# Substitutions in a minibinder against ribonuclease VapC

Target, ribonuclease VapC: MRGWLLDTNVISELRKARADPGVLAFVEAQPGELLYVTEITFGEIRYGIERLDAPSQRTDLNLWLDRTVRPLFAGRILPVSEDVIVRWKTMVVDGQKRGHTFGQPDLFIAAIAALEDLVVVSRDTLHFVEAGVPVFDPWRGKLHAAGKVRALKSPVRAEDVAKILSARATRR

Starting binder: MKYFQRLAAHSQARRMLKQGKSEEEIREILSELFDYSKSLSKEKIDKIIDKAIEDVKAGKTNFIHVRDYED

In silico complex, binder last:
Amino acid sequence: MRGWLLDTNVISELRKARADPGVLAFVEAQPGELLYVTEITFGEIRYGIERLDAPSQRTDLNLWLDRTVRPLFAGRILPVSEDVIVRWKTMVVDGQKRGHTFGQPDLFIAAIAALEDLVVVSRDTLHFVEAGVPVFDPWRGKLHAAGKVRALKSPVRAEDVAKILSARATRR
Amino acid sequence: MKYFQRLAAHSQARRMLKQGKSEEEIREILSELFDYSKSLSKEKIDKIIDKAIEDVKAGKTNFIHVRDYED
Repeated sequence: MRGWLLDTNVISELRKARADPGVLAFVEAQPGELLYVTEITFGEIRYGIERLDAPSQRTDLNLWLDRTVRPLFAGRILPVSEDVIVRWKTMVVDGQKRGHTFGQPDLFIAAIAALEDLVVVSRDTLHFVEAGVPVFDPWRGKLHAAGKVRALKSPVRAEDVAKILSARATRR
Repeated sequence: MKYFQRLAAHSQARRMLKQGKSEEEIREILSELFDYSKSLSKEKIDKIIDKAIEDVKAGKTNFIHVRDYED
């Protein structure tokens, strides 16, 4: 595994004055270069800022986004490329064959995670499980992969998860 | 918010030290980057930057315990 792909709900949690202890423990244990985000997450953040009524609040949050969040993830903001769109389309068709209907943002994130060999980090695991991509829930400390749920001890390390995923991949 | 600035300072300090920038140069760049903040004083921002440089030089690869920034 290359690293972790943070869903928007992780970013939202870290904005709180008092973030969840499990989320904090997870992020604090990770090398910063292993933490990835997508353009989808930045689009969601920008949309949320644009909907705010107070111009001063929008200005403050745009400065935060541009001077803190973008530099934090410089080189690790993954685009929606042509390859992502092809993978996303494949997942849509495969899901329909199984009777699943995916939400658009979740499935783009799943497609990127599959292509980039990343584990998704999210509170909302169901859609990623249904898309067949590994997902870690830092609120509960649980890894969902290959139809199984595993409780992981803190500190969670990418190398330990990579071993779990490799053992599963050898079966196939 | 304070977690993001800590994360960003560490990430940028690692990159700039690898590029061969001096600690003084890194402090200047990061101080200017974060000067927009209304929630953190310049003193707290400077402490965050100094801690990030210290941690990267010590070979700490992660965001080290929030408690290491205690008052």

All structures and effects described here were computed, and none was measured in the laboratory.

1. The Q5F/E32D/L33K mutant looked like a worse binder in the prediction than the starting sequence, which remained the working design. Binder L33 had packed against target R67 and P71, whereas lysine only grazed R67, a residue of like charge. Binder F5 made less contact with target T68 than glutamine had, and position 32 stayed marginal. Binder S11 and Q12 also lost their hydrogen bonds to the target backbone at L72 and P71. No single substitution could be held responsible.

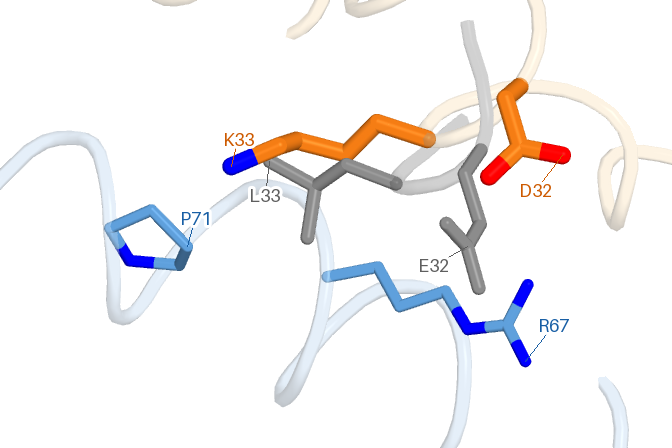
L33K and E32D near target R67 and P71, with old side chains in gray, new ones in orange and target residues in blue. Here and below, any dashes link polar atoms that lie close in one sampled model; the text follows the consensus of the predictions, so the two can differ.

2. On this prediction, L33F made binding much weaker. Leucine had rested on target R67 and P71, but the mutant could not be placed on the target reliably. The site may lack room for a rigid aromatic ring.

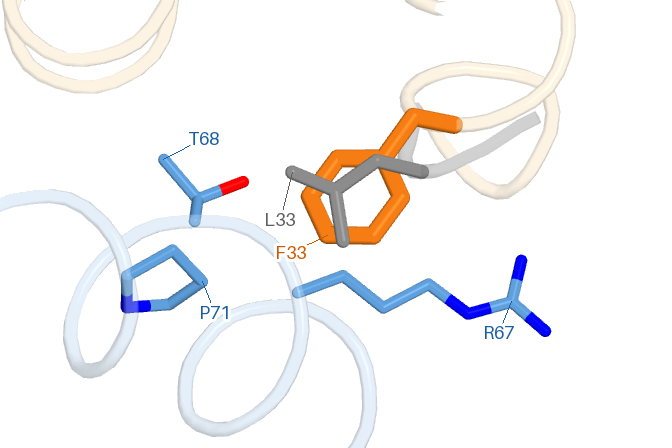
L33F with target R67, T68 and P71.

3. For F4Q, the computed result was a large regression from the working design. Binder F4, in the first helix, had lain among target I11, L14, R15, W64 and L72, and without it no dependable complex emerged. A polar amide is probably a poor replacement for a phenyl ring in this largely hydrophobic pocket.

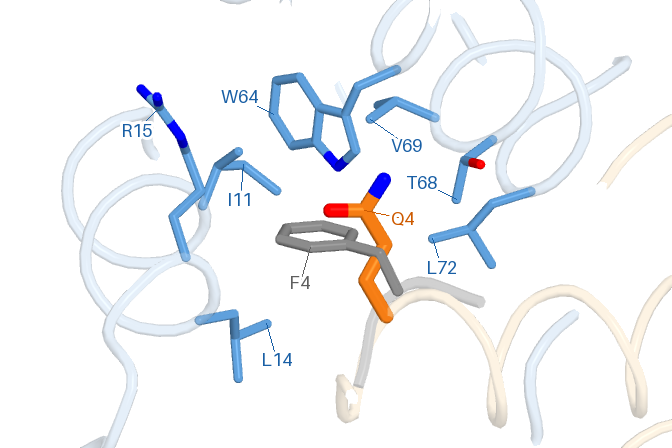
F4Q laid onto the earlier design's pose, with target I11, L14, R15, W64, T68, V69 and L72.

4. Relative to the working design, K2Y/A8R/N62E was predicted to bind far worse, and its position on the target was uncertain. Binder K2 had only brushed target A17, while A8 had packed against target T68 and L72, and N62 against target P31. Crowding by arginine at position 8 was a plausible cause, although this mutant did not isolate it.

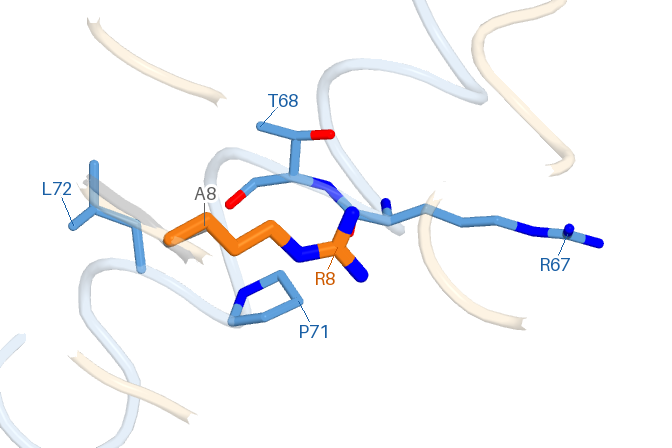
A8R laid onto the earlier design's pose, with target R67, T68, P71 and L72.

5. Q5Y, when compared with the working design, produced tighter predicted binding and was carried forward. Tyrosine packed against target T68, as glutamine had, and binder R14 gained packing against target E33. The ring may have covered the threonine more effectively, but the contacts changed too little to explain the gain with certainty.

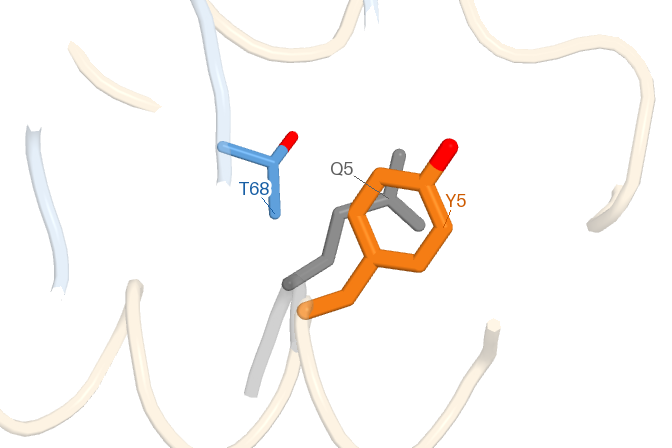
Q5Y with target T68.

6. The K2Y mutant looked like a worse binder than the working design in the model. Lysine had skimmed target A17, and tyrosine made no consistent contact with the target. Far along the chain, binder I64 lost its backbone hydrogen bond to target E28. The effect may have been indirect, since position 2 itself had little contact to lose.

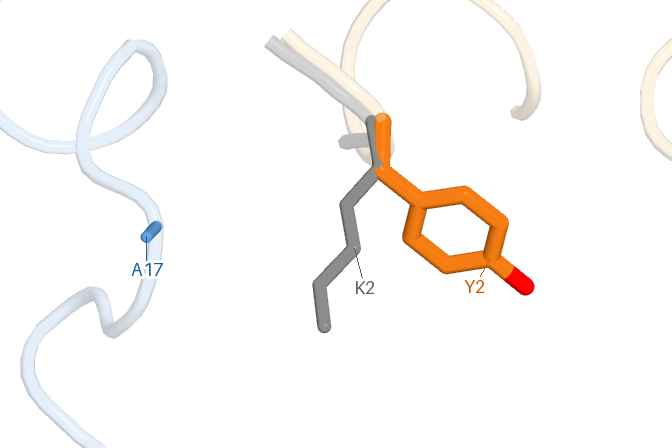
K2Y with target A17.

7. On this prediction, Y36E weakened binding greatly, leaving no trustworthy arrangement of the complex. Binder Y36, in the loop after the second helix, had packed against target L63, W64 and R67 and formed a hydrogen bond with T68. Glutamate probably failed to replace a side chain that offered both a broad nonpolar face and a hydroxyl group.

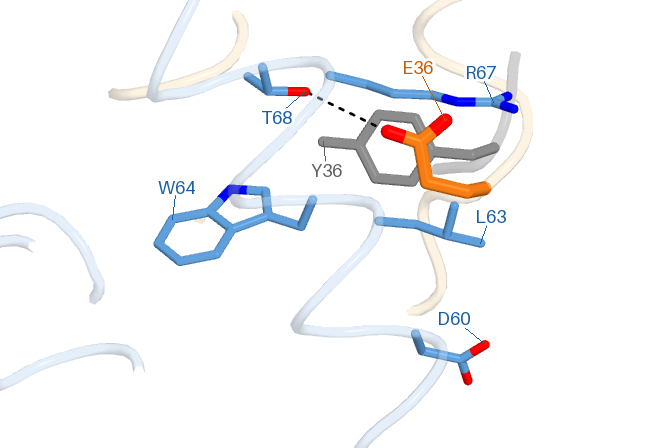
Y36E with target D60, L63, W64, R67 and T68.

8. For A8K, the computed outcome was a large step back from the working design. The methyl group of binder A8 had fitted against target T68 and L72, whereas the lysine mutant had no well-defined placement. As with arginine in mutant 4, either length or charge could have interfered.

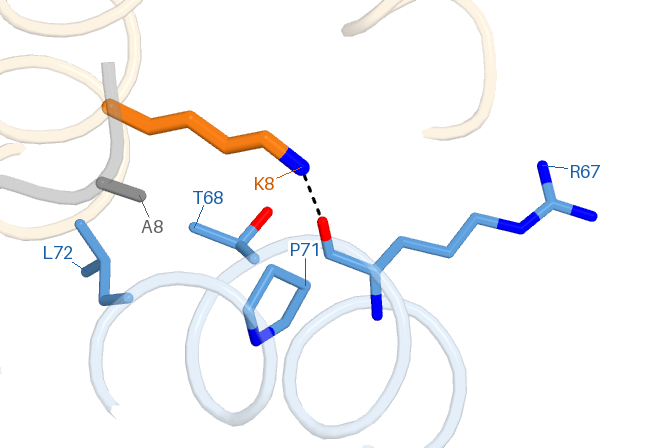
A8K with target R67, T68, P71 and L72.

9. Relative to the working design, A8I was expected to bind far worse, and it too could not be positioned reliably. Isoleucine is uncharged, so charge alone could not account for the results at binder position 8. Every replacement was larger than alanine, suggesting that the first helix lay too close to target T68 and L72 to admit extra bulk.

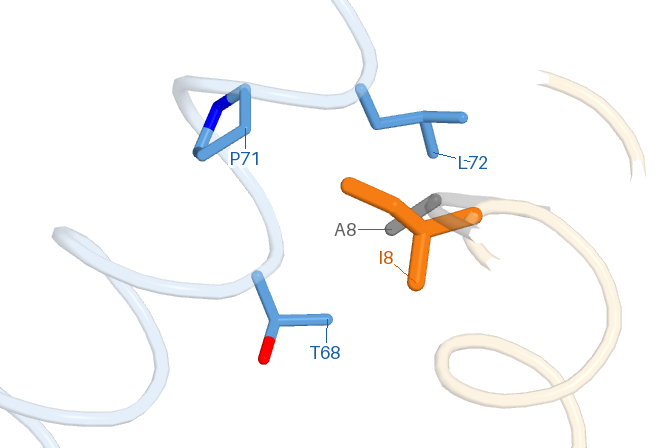
A8I with target T68, P71 and L72.

10. Q12Y produced much looser predicted binding than the working design. Tyrosine preserved the packing of binder Q12 against target P71 but not its hydrogen bond to that residue's backbone. Backbone hydrogen bonds to target L72 and E28, from binder S11 and I64 respectively, also disappeared, and binder R15 came close to the similarly charged target R76. The glutamine amide probably helped hold the helix in register.

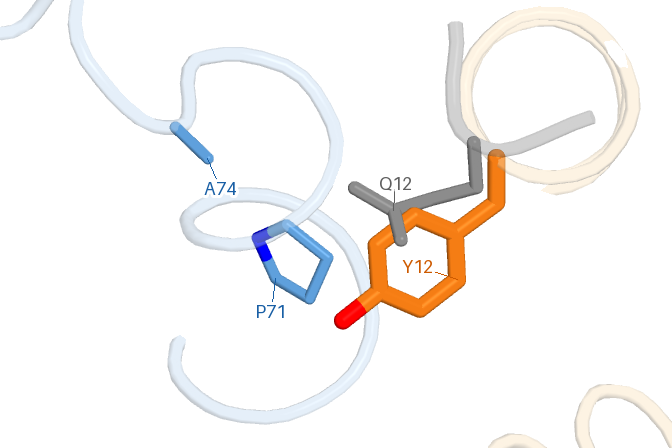
Q12Y with target P71 and A74.

11. In the model, the F4M/L7F/Q12M mutant looked like a worse binder than the working design. Binder M4 kept target L14, V69 and L72 but lost I11, R15 and W64. Binder F7 added target L14 and E28 to the V27 and L72 contacts of leucine. Binder M12, like tyrosine before it, touched target P71 without the hydrogen bond, and binder R15 again approached target R76. The wider reach at position 7 apparently did not offset the losses, though the individual effects were not separated.

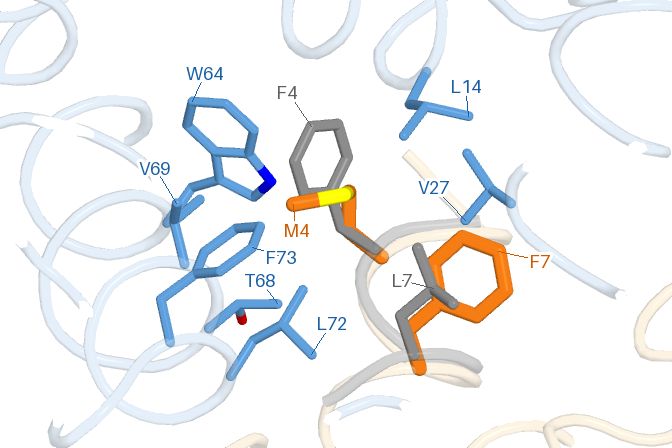
F4M and L7F with target L14, V27, W64, T68, V69, L72 and F73.

12. On this prediction, I64A made binding stronger, and it joined Q5Y in the working design. Alanine gave up side-chain packing against target E28 but kept the backbone hydrogen bond to it. Binder Y3 gained packing and a hydrogen bond with target E28, and binder T61 gained a backbone hydrogen bond with target G32. In exchange, binder M1, Y3 and L7 lost contact with target R15, A19 and V27, respectively. The smaller side chain may have let the binder settle more favorably around E28.

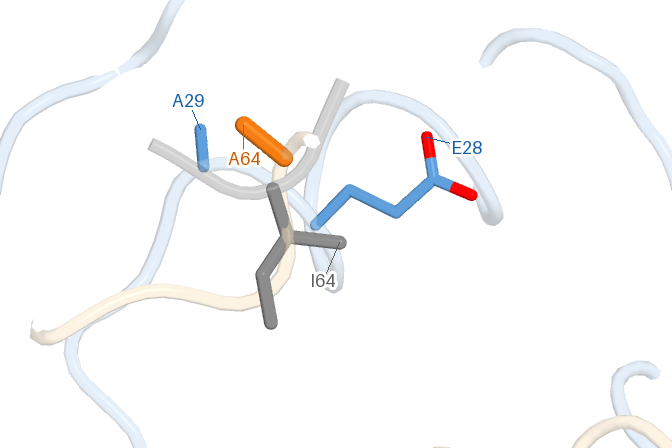
I64A with target E28 and A29.

13. For Y5Q/K21I/I49V, the computed result was an improvement on the working design, and all three substitutions were carried forward. The restored binder Q5 still packed against target T68, while binder positions 21 and 49 had no persistent target contact before or after. Binder M1 gained packing against target L61, and binder F34 lost it against target T68. These contacts did not explain the gain, which might have arisen within the binder's own fold. Because Q5Y alone had helped, the reversion could not be assumed beneficial.

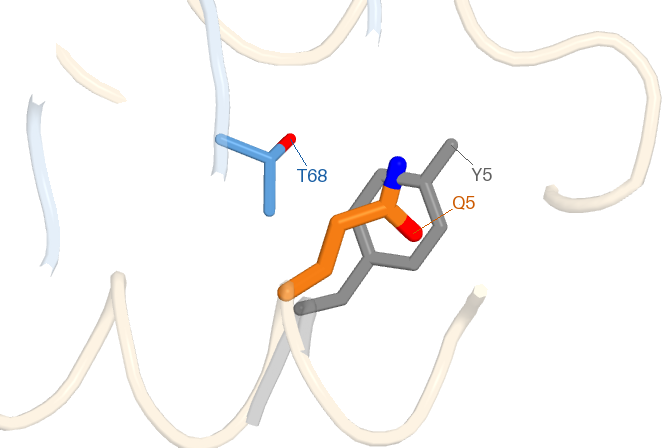
Y5Q with target T68.

14. Relative to the working design, L7I/L33T/F63M was predicted to bind far worse. Binder I7 still packed against target L72, but binder T33 lost target P71 and scarcely reached R67. Binder M63 retained the contacts of phenylalanine with target E28 and G32 and extended to V27, Q30, P31 and L35. Binder Y3, however, left target E28, and binder A8 no longer packed against target L72. Additional contacts in the C-terminal loop thus accompanied losses along the helices, with no one substitution identifiable as the cause.

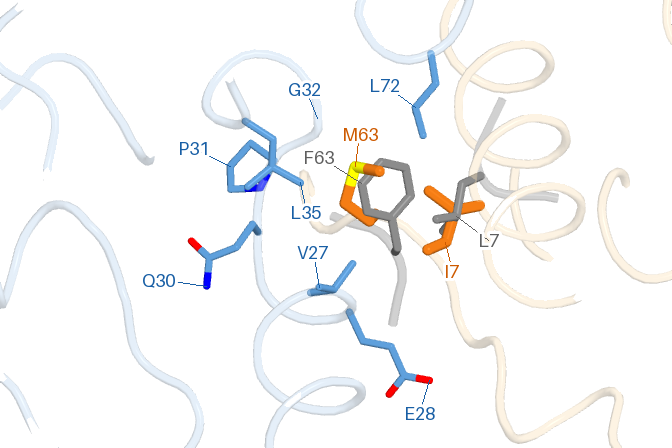
F63M and L7I with target V27, E28, Q30, P31, G32, L35 and L72.

15. Q5Y/D35K/T61H, when compared with the working design, produced much looser predicted binding. Binder Y5 touched target W64 as well as T68. The charge reversal at binder position 35 removed the salt bridge with target R67, and binder H61 packed against target P31 in place of the backbone hydrogen bond to G32. The Y3 and A8 contacts lost in mutant 14 were again absent. Since Q5Y had helped earlier, the other substitutions were likelier causes, but neither was tested alone.

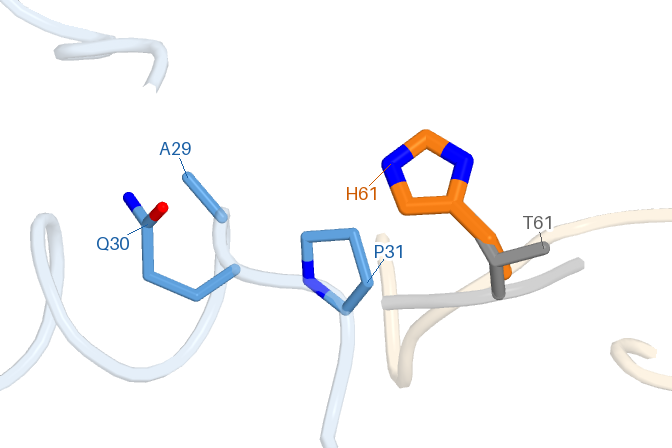
T61H with target A29, Q30 and P31.

16. The F4K/Q5M/N62S mutant looked like a far worse binder than the working design, and no credible complex was predicted. Binder Q5 had packed against target T68, and binder N62 against target A29 and Q30. F4K would have put a positive charge in the hydrophobic pocket, beside target R15. Given the result for F4Q, it was the most plausible cause, although the other substitutions may have contributed.

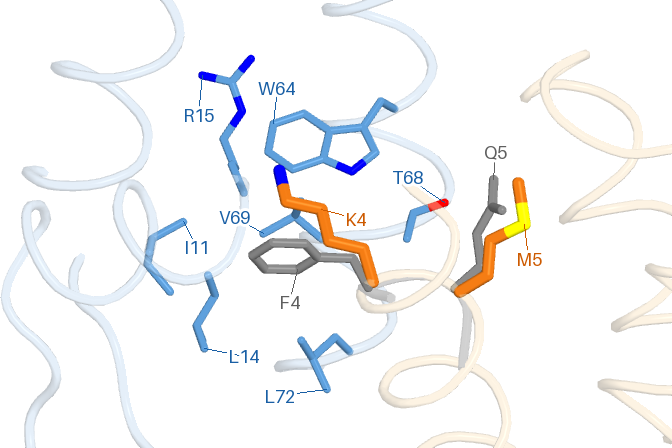
F4K and Q5M laid onto the earlier design's pose, with target I11, L14, R15, W64, T68, V69 and L72.

17. On this prediction, M1R/S11Y/N62D made binding much weaker. Binder R1 kept the packing of methionine against target L61 and W64, and added contact with R15 and a salt bridge with D60. Binder Y11 kept its hydrogen bond to target R76 and reached G32, but lost the bond to the L72 backbone. Binder D62 retained target A29 but not Q30. Binder F4, A8 and K18 also lost contact with target R15, L72 and E33, respectively. The bulky tyrosine may have displaced the first helix, though its effect was not isolated.

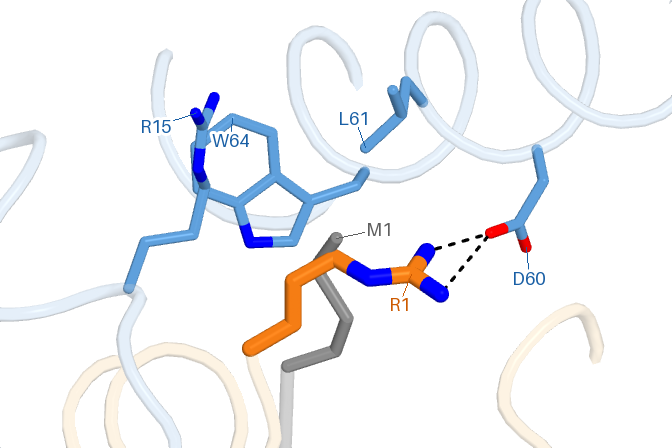
M1R with target R15, D60, L61 and W64.

18. For L7R/K18I/D35E, the computed result was a large regression from the working design, with the binder's placement unresolved. L7R put a charge where leucine had packed against target L72, and K18I removed the binder's salt-bridge partner for target E33. D35E preserved the charge that had paired with target R67 but lengthened the side chain. Any of these could have contributed.

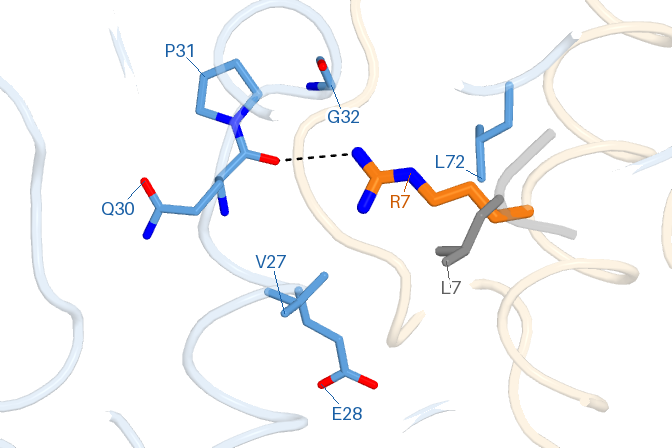
L7R with target V27, E28, Q30, P31, G32 and L72.

The best design overall was mutant 13, which was predicted to bind far better than the starting sequence and had a confidently modelled interface. With position 5 back to glutamine, it differed from the start by K21I, I49V and I64A.

Final binder: MKYFQRLAAHSQARRMLKQGISEEEIREILSELFDYSKSLSKEKIDKIVDKAIEDVKAGKTNFAHVRDYED

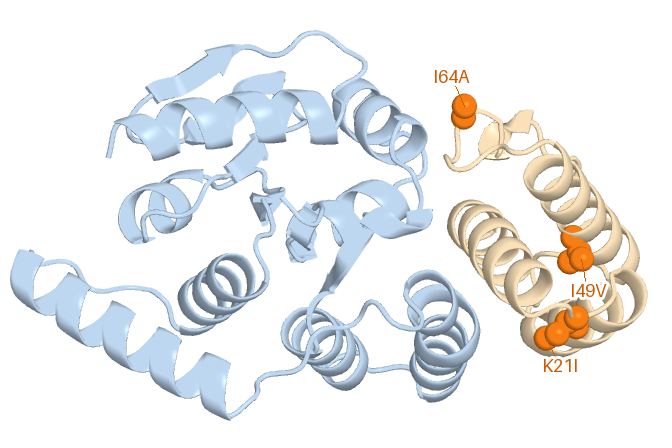
The whole final complex, with the target in pale blue, the binder in pale orange and side chains that differ from the start as orange spheres.

Against this target, the predictions favored a closely fitted first helix. It carried phenylalanine at binder position 4, in the pocket of target I11, L14, R15, W64 and L72, and a small alanine at position 8 against target T68 and L72. Binder Q12 supplied an amide to the backbone of target P71. Less directly tested were nonpolar L7 on target L72 and small, polar S11, which bonded to the L72 backbone and R76. Position 5 accommodated either glutamine or tyrosine.

Beyond that helix, the predictions favored leucine at binder position 33 against target R67 and P71, and tyrosine at position 36 against target L63, W64, R67 and T68. Alanine was preferred to isoleucine at position 64, with the binder's C-terminal loop forming backbone hydrogen bonds to target E28 and G32. Binder K18, D35, K38 and R67 formed salt bridges with target E33, R67, D60 and E28, respectively, although none was tested in isolation.

The predictions disfavored polar or charged side chains at binder position 4, added bulk at position 8, loss of the amide at position 12, phenylalanine at position 33, glutamate at position 36 and tyrosine at position 2. Mutants that gained peripheral contacts while disturbing the first helix were expected to bind more weakly.